Edits to a minibinder against a TetR/AcrR family regulator

The binder covers a largely helical surface of its target, a TetR/AcrR family transcriptional regulator C-terminal domain-containing protein from Gammaproteobacteria. On this surface, aliphatic and aromatic side chains lie beside several arginines and a polar edge. All structures and binding effects described here are computed, and none is measured experimentally.

Target sequence: HAEVALREQLRDLLTGKMRTLNDSSFLDLARVVVGATIHSPERAQVWLARINEREETFSAWIRAAQKDGRLKPVDPGFAATQVHALLKSFAFWPQVTFGAALLSPEKQDEIVESTLNLFLGWYEKPTAS

Starting binder, 63 residues: MRKEEIKELAKKILDKLFKEAVELASKINNPDDDESEEEINKKLDELFDIFELYEDYSDKLNQ

Predicted complex (target, then binder):
């Protein structure tokens, strides 16, 4: 039962983040911030640090799953960054930088499932036996 | 306050935050000649604060 709960827990987190990313107003604001930071690596690094400091949802979940023996040892911040990257490569950067359309519900589901498979395929610990 | 009224208020707040962000970004990108990097960094912090607040409201609307 814990294995099913783990995947569904992560799915809920990914789905929540995908909904925020698939919002044209949010993406428009992100484009404004990118425009204020893109030409200054120093400014961009400050923004990245703010993003990393606020990222608690995935990091906390990863730490809890590690404490329960369900995920391999890894820096939770590093692994959380990987999860965000998997979503943002499809749902954020193309829209912000290339003006790509918002993702269809079917594509959102595809990306969430792929992210679940990639992340858990590598980080989930084998069940004991 | 009803859920629909809360959503409408949140959308007005988000619109105001977006307009403030655009204004801040313009000032950051085109600073006065005598503006120090410290003054520009304070505006950047305000812009990042707006982005974070926007994200928080957007997350609540999507839950």
């Amino acid at each position: 039962h814990a294995e099913v709960a783990l995947r569904e827990q992560l799915r809920d987190l990914l789905t929540g983040k995908m909904r925020t990313l698939n919002d044209s107003s949010f993406l428009d604001l992100a484009r404004v911030v990118v425009g204020a930071t893109i030409h200054s690596p120093e400014r961009a690094q400050v923004w990245l640090a703010r993003i990393n400091e606020r990222e608690e949802t995935f990091s906390a979940w990863i730490r809890a799953a590690q404490k329960d023996g369900r995920l391999k040892p890894v820096d939770p911040g590093f692994a959380a960054t990987q999860v965000h990257a998997l979503l943002k490569s499809f749902a954020f950067w193309p829209q912000v930088t290339f003006g790509a359309a918002l993702l269809s519900p079917e594509k959102q589901d595809e990306i969430v499932e792929s992210t679940l498979n990639l992340f858990l395929g590598w980080y989930e610990k084998p069940t004991a036996s | 306050m009803r859920k629909e009224e809360i959503k409408e208020l949140a959308k007005k707040i988000l619109d105001k935050l977006f307009k403030e962000a655009v204004e801040l970004a313009s000032k950051i990108n085109n600073p006065d000649d005598d503006e120090s990097e410290e003054e520009i960094n304070k505006k950047l912090d305000e812009l990042f604060d707006i982005f974070e607040l926007y994200e928080d409201y957007s997350d609540k609307l999507n839950q």

Most starting contacts come from the binder's second helix. Its Leu47, Phe48, Phe51 and Tyr54 lie over a patch that includes target Phe26, Leu29, Val33 and Trp47, while its acidic residues pair with target Lys17, Arg50 and Arg54. Each variant is built on, and compared with, the best design so far, called the incumbent.

1. Following Glu37→Tyr, Leu44→Val and Asp49→Ser, the complex is predicted to be less stable. Tyr37 removes a like-charge approach to target Glu42, Val44 touches target Val46 as well as Arg43, and Ser49 replaces a salt bridge to target Arg50 with a hydrogen bond. Elsewhere, binder Phe18 leaves target Val32, while binder Asp59 pairs with target Lys17. These mixed changes point to no single cause.

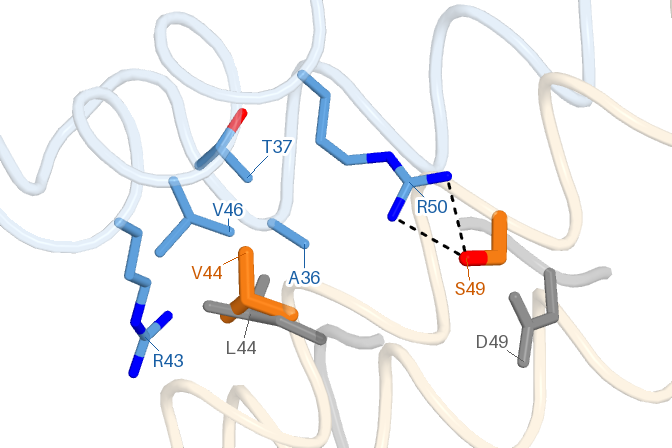
Leu44→Val and Asp49→Ser, with old side chains gray, new ones orange, and target residues including Arg43, Val46 and Arg50 blue. These views use one predicted model apiece and draw its polar contacts as dashes; the text goes by what most predictions agree on, which may be fewer bonds.

2. For Ala25→Ser, Phe48→Met and Glu52→Arg, the computed call is far worse. Arg52 gives up a salt bridge to target Arg50 and brings positive charge beside target Arg54, and binder Asp49, Glu55 and Asp56 lose their bridges to these arginines. Repulsion is a plausible contributor, although Met48 also loses target Val33, Thr37 and Val46. Ser25 gains a hydrogen bond to the backbone of target Val32.

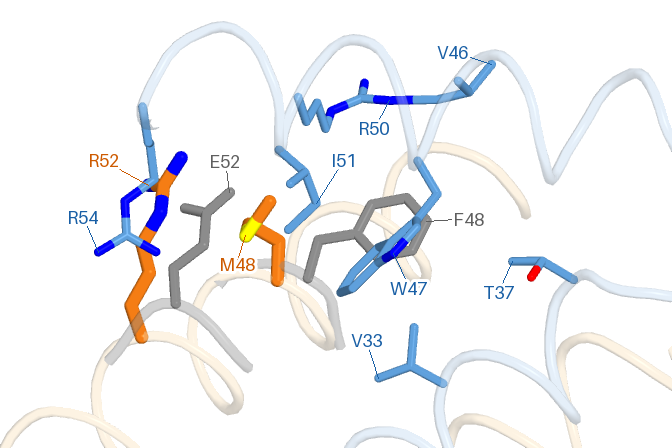
Phe48→Met and Glu52→Arg beside target Val33, Trp47, Arg50 and Arg54.

3. With Ala21→Met, Asp49→Glu and Ser58→Ala in place, the binder is expected to hold the target far more loosely. Ala21 only grazes target Leu29 and Val32, so the longer methionine may not fit there. The variant cannot be placed reliably, which leaves this idea untested.

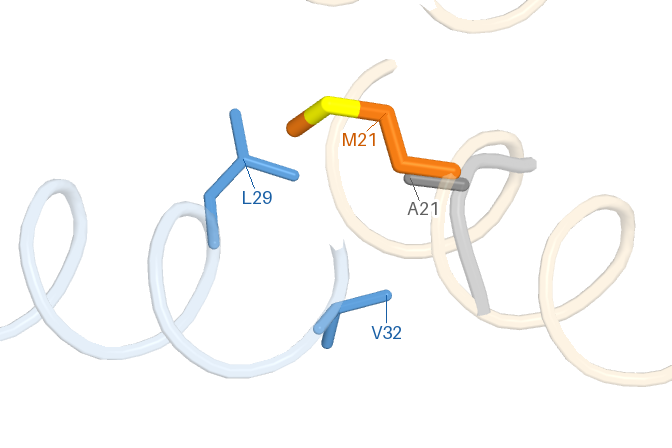
Ala21→Met, laid onto the incumbent's pose, near target Leu29 and Val32.

4. In predicted binding, Phe51→Leu with Asp59→Thr is a large step backward. In the incumbent, Phe51 nestles among target Phe26, Leu29, Ala30, Val33 and Trp47, and Asp59 hydrogen-bonds to target Thr20. Leucine probably fills this partly aromatic hollow less well than a flat ring, but no dependable bound structure emerges to separate the edits.

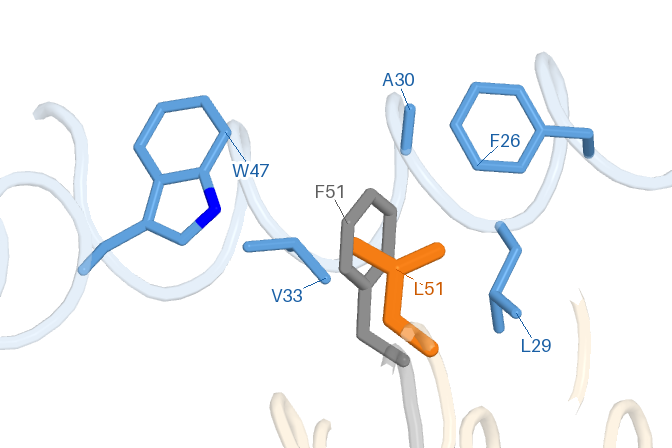
Phe51→Leu among target Phe26, Leu29, Ala30, Val33 and Trp47.

5. Once Phe48→Met and Ser58→His are introduced, the design is modelled as a weaker binder. Met48 keeps target Val33, Trp47 and Arg50 but loses Thr37 and Val46, while His58 preserves the hydrogen bond to target Asp23. Binder Glu55 also loses its salt bridge to target Lys17, so the cost could arise at either edited site.

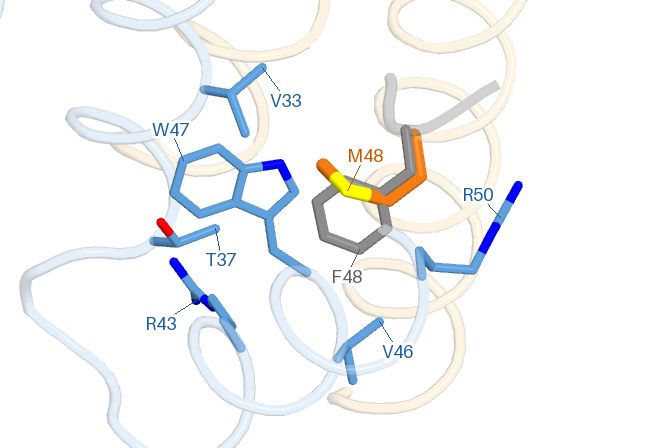
Phe48→Met beside target Val33, Thr37, Val46, Trp47 and Arg50.

6. Leu44→Phe, Ile50→Asn and Phe51→Trp send predicted affinity sharply down. Phe44 adds target Ala36 and Thr37, and Trp51 adds target Ile51, but polar Asn50 drops a faint contact with target Leu29. Binder Leu47 and Phe48 both come away from target Val33, suggesting that the larger rings gain surface at their neighbours' expense.

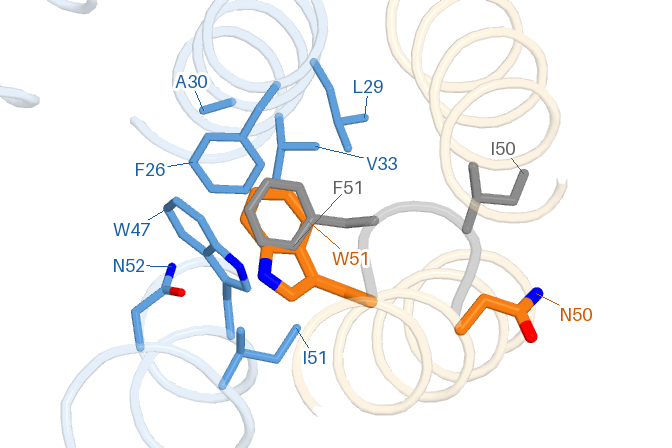
Phe51→Trp and Ile50→Asn near target Phe26, Leu29, Val33, Trp47 and Ile51.

7. Following Tyr54→Phe and Ser58→Ala, the modelled complex is more stable. Phe54 stays against target Ser25 and Leu29 while leaving Phe26. Ala58 trades a hydrogen bond with target Asp23 for packing against Thr20 and Asp23. Each edit removes a hydroxyl, which may lower the cost of shedding water at this edge, though neither can be credited alone. Both are carried forward in the new incumbent.

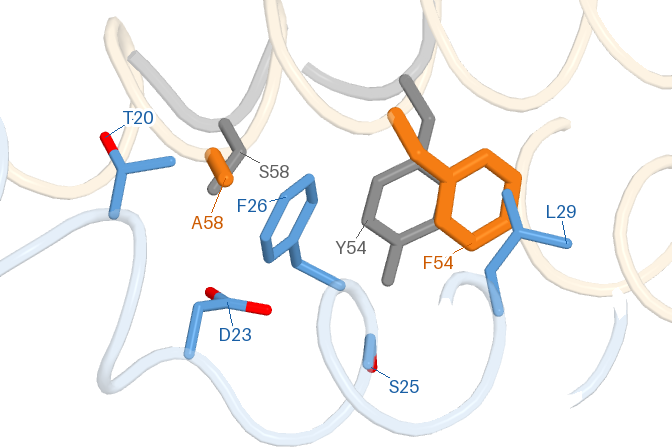
Tyr54→Phe and Ser58→Ala beside target Thr20, Asp23, Ser25, Phe26 and Leu29.

8. For Glu52→Tyr and Asn62→Lys, the prediction is far worse. Lys62 adds a salt bridge to target Asp23, but neutral Tyr52 merely rests on target Arg54, without the glutamate's bridge to Arg50 or its backbone hydrogen bond. Binder Phe48 also loses target Val33 and Thr37. The new charge pair apparently cannot offset the disturbance around the arginines.

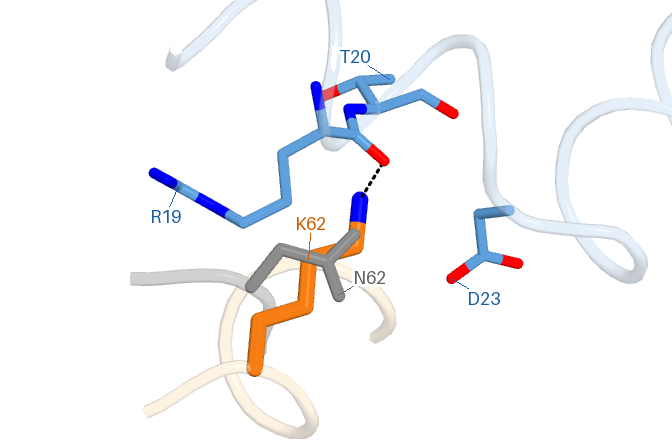
Asn62→Lys near target Arg19, Thr20 and Asp23.

9. With Ile6→Met, Asn29→His and Glu52→Asp, the binder is predicted to attach more loosely. Neither Met6 nor His29 contacts the target consistently. Asp52 retains the negative charge and bridges to target Arg54 as well as Arg50, while binder Asn62 loses its hydrogen bond to the backbone of target Arg19. The contacts do not clearly explain the decline.

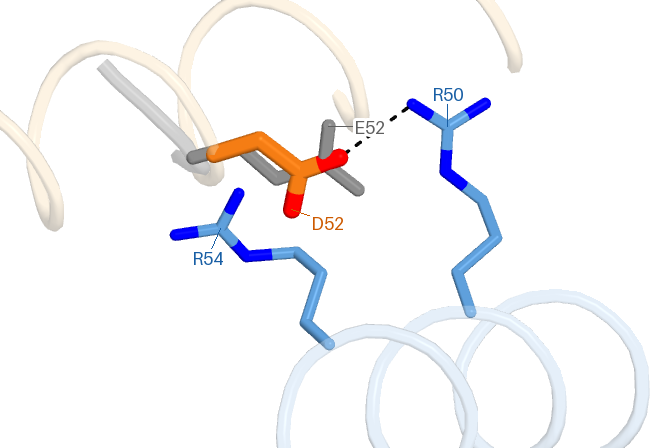
Glu52→Asp beside target Arg50 and Arg54.

10. In computed binding, the combination of Asn29→Ile, Asp45→Phe and Glu52→Gly falls far behind the incumbent. Ile29 meets target Ala36, and Phe45 lies against target Val46 and Arg50, but positions 45 and 52 no longer form salt bridges to Arg50. Nonpolar contact seems a poor substitute for that pairing, and glycine may also loosen the helix.

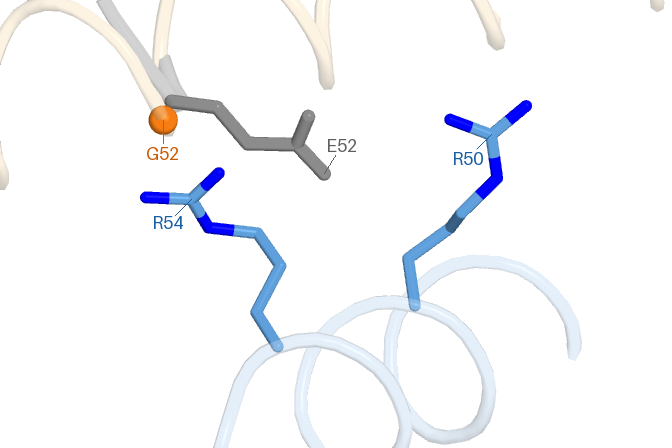
Glu52→Gly beside target Arg50 and Arg54.

11. Once Glu52→Pro and Phe54→Tyr are introduced, the design is expected to be a much weaker binder, and its placement is uncertain. Tyr54 only restores the starting residue beside target Ser25 and Leu29. Proline is the likelier cause, since it removes the acid facing target Arg50 and lacks the backbone amide hydrogen that a helix uses.

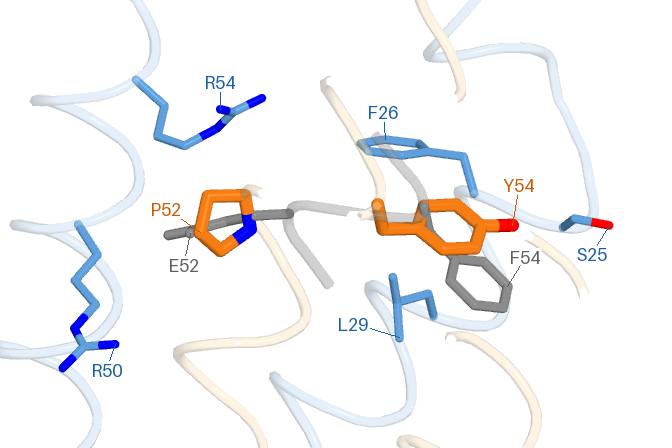
Phe54→Tyr and Glu52→Pro with target Ser25, Leu29, Arg50 and Arg54.

12. For Glu37→Leu, Leu47→Tyr and Glu55→Asp, computed affinity is steeply down, with no trustworthy bound arrangement. In the incumbent, Glu37 has no lasting partner, Leu47 sits on target Val33, and Glu55 bridges to target Lys17 and Arg54. Tyrosine may crowd the valine, or the shorter aspartate may fall short of the basic side chains.

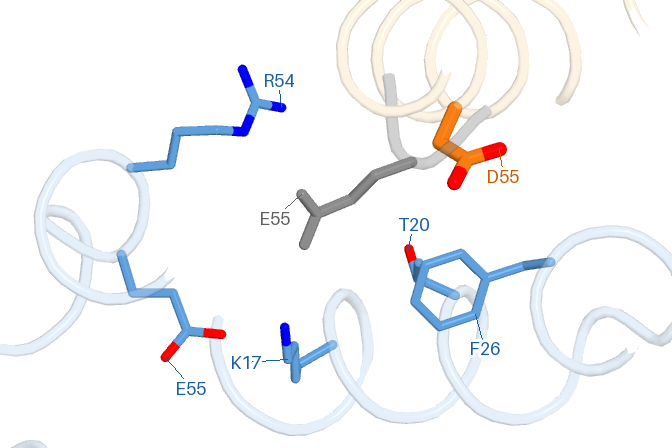
Glu55→Asp, laid onto the incumbent's pose, near target Lys17, Phe26 and Arg54.

13. With Phe54→Tyr and Glu55→Ile, the binder is modelled as gripping the target far more loosely. Tyr54 gains a hydrogen bond to target Ser25. Ile55 still touches target Phe26 but cannot pair with Lys17 or Arg54, which probably outweighs relief from the like charge of the target's own Glu55. Binder Phe51 also leaves target Trp47, and binder Ala58 leaves target Thr20 and Asp23.

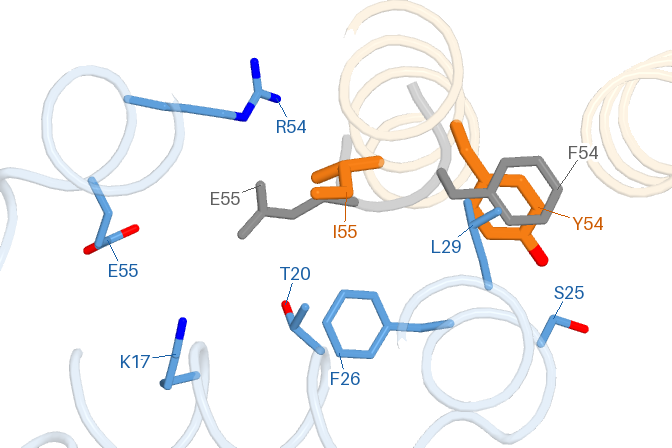
Glu55→Ile and Phe54→Tyr beside target Lys17, Ser25, Phe26 and Arg54.

14. In predicted binding, Phe48→Val with Gln63→Glu is neither a gain nor a loss, and the incumbent stays. Val48 keeps target Trp47 and Arg50 but gives up Val33, Thr37 and Val46, the last of which binder Leu44 picks up. Terminal Glu63 has no stable contact. Despite its broad footprint, the ring at position 48 appears replaceable in this setting.

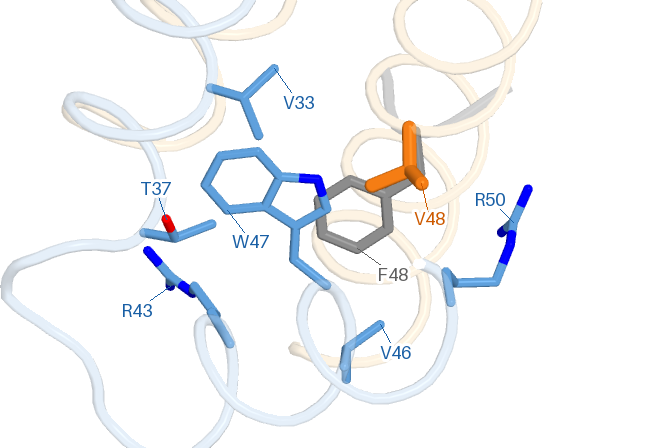
Phe48→Val beside target Val33, Thr37, Val46, Trp47 and Arg50.

15. Once Asn29→Leu, Ile40→Asp and Phe54→Trp are introduced, the design is predicted to become a weaker binder. Leu29 meets target Ala36, and Asp40 loses a marginal contact with target Arg43. Trp54 adds target Phe26, yet binder Ala58 comes off target Thr20 and Asp23, so the bulkier ring may prop this end of the helix away.

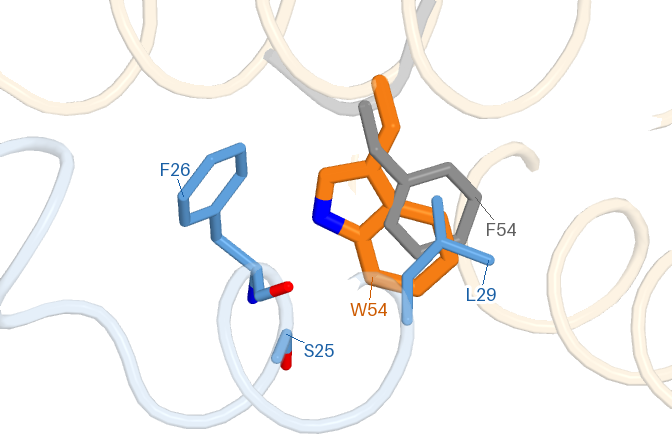
Phe54→Trp against target Ser25, Phe26 and Leu29.

16. For Asn29→His and Leu47→Glu, the computed verdict is far worse, and no convincing complex forms in the prediction. In the incumbent, Asn29 only brushes the target, whereas Leu47 covers target Val33. A carboxylate against that nonpolar side chain is likely costly, although His29, also present in variant 9, may contribute.

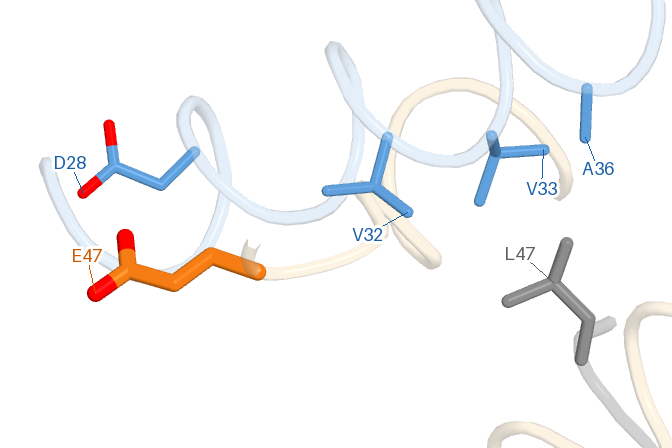
Leu47→Glu, laid onto the incumbent's pose, near target Asp28, Val32, Val33 and Ala36.

17. Following Lys11→Arg, Asp49→Lys and Asn62→His, the complex is predicted to be more stable, and all three edits are kept. His62 stays against target Arg19 and hydrogen-bonds to Asp23 in place of the Arg19 backbone. Arg11 has no regular target partner. Lys49 forfeits the salt bridge to target Arg50, which therefore appears dispensable. Binder Asn29 gains a hydrogen bond to the backbone of target Gly35, and binder Ile50 settles on target Leu29. The new contacts may explain the gain, but no edit is isolated.

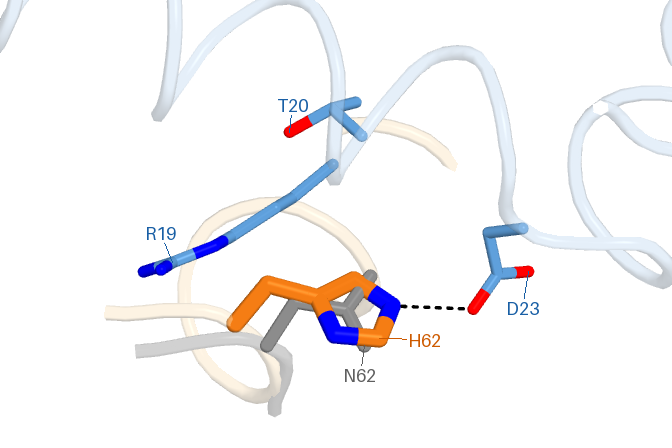
Asn62→His near target Arg19, Thr20 and Asp23.

Variant 17 is the best design overall. It carries Lys11→Arg, Asp49→Lys, Tyr54→Phe, Ser58→Ala and Asn62→His, has a confidently modelled interface, and is predicted to bind far better than the starting design.

Final sequence: MRKEEIKELARKILDKLFKEAVELASKINNPDDDESEEEINKKLDELFKIFELFEDYADKLHQ

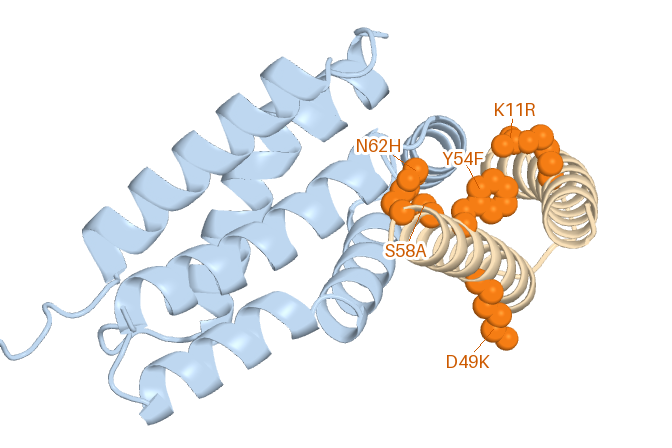
The final complex, with the target pale blue, the binder pale orange, and side chains that differ from the start as orange spheres.

Against this target, the predictions favor a helix with closely fitted nonpolar side chains beside an acidic stripe. Binder Leu47, Phe51 and Phe54 cover the patch around target Phe26, Leu29, Val33 and Trp47, while binder position 48 accepts phenylalanine or, apparently, valine. Binder Asp45, Glu52, Glu55 and Asp56 pair with target Lys17, Arg50 and Arg54, with the strongest support for glutamate at 52 and 55; position 49 need not be acidic. At the edge formed by target Arg19, Thr20 and Asp23, the favored design has a small alanine at 58 and a hydrogen-bonding histidine at 62.

The predictions disfavor variants that remove or shorten the acids at binder positions 52 and 55, put charge or extra bulk at 47, resize the side chain at 51, or place methionine at 48 or tryptophan at 54. Because every variant combines edits, these preferences are inferences, but added contacts repeatedly fail to improve predicted binding when neighbouring packing or the central charge pairs are lost.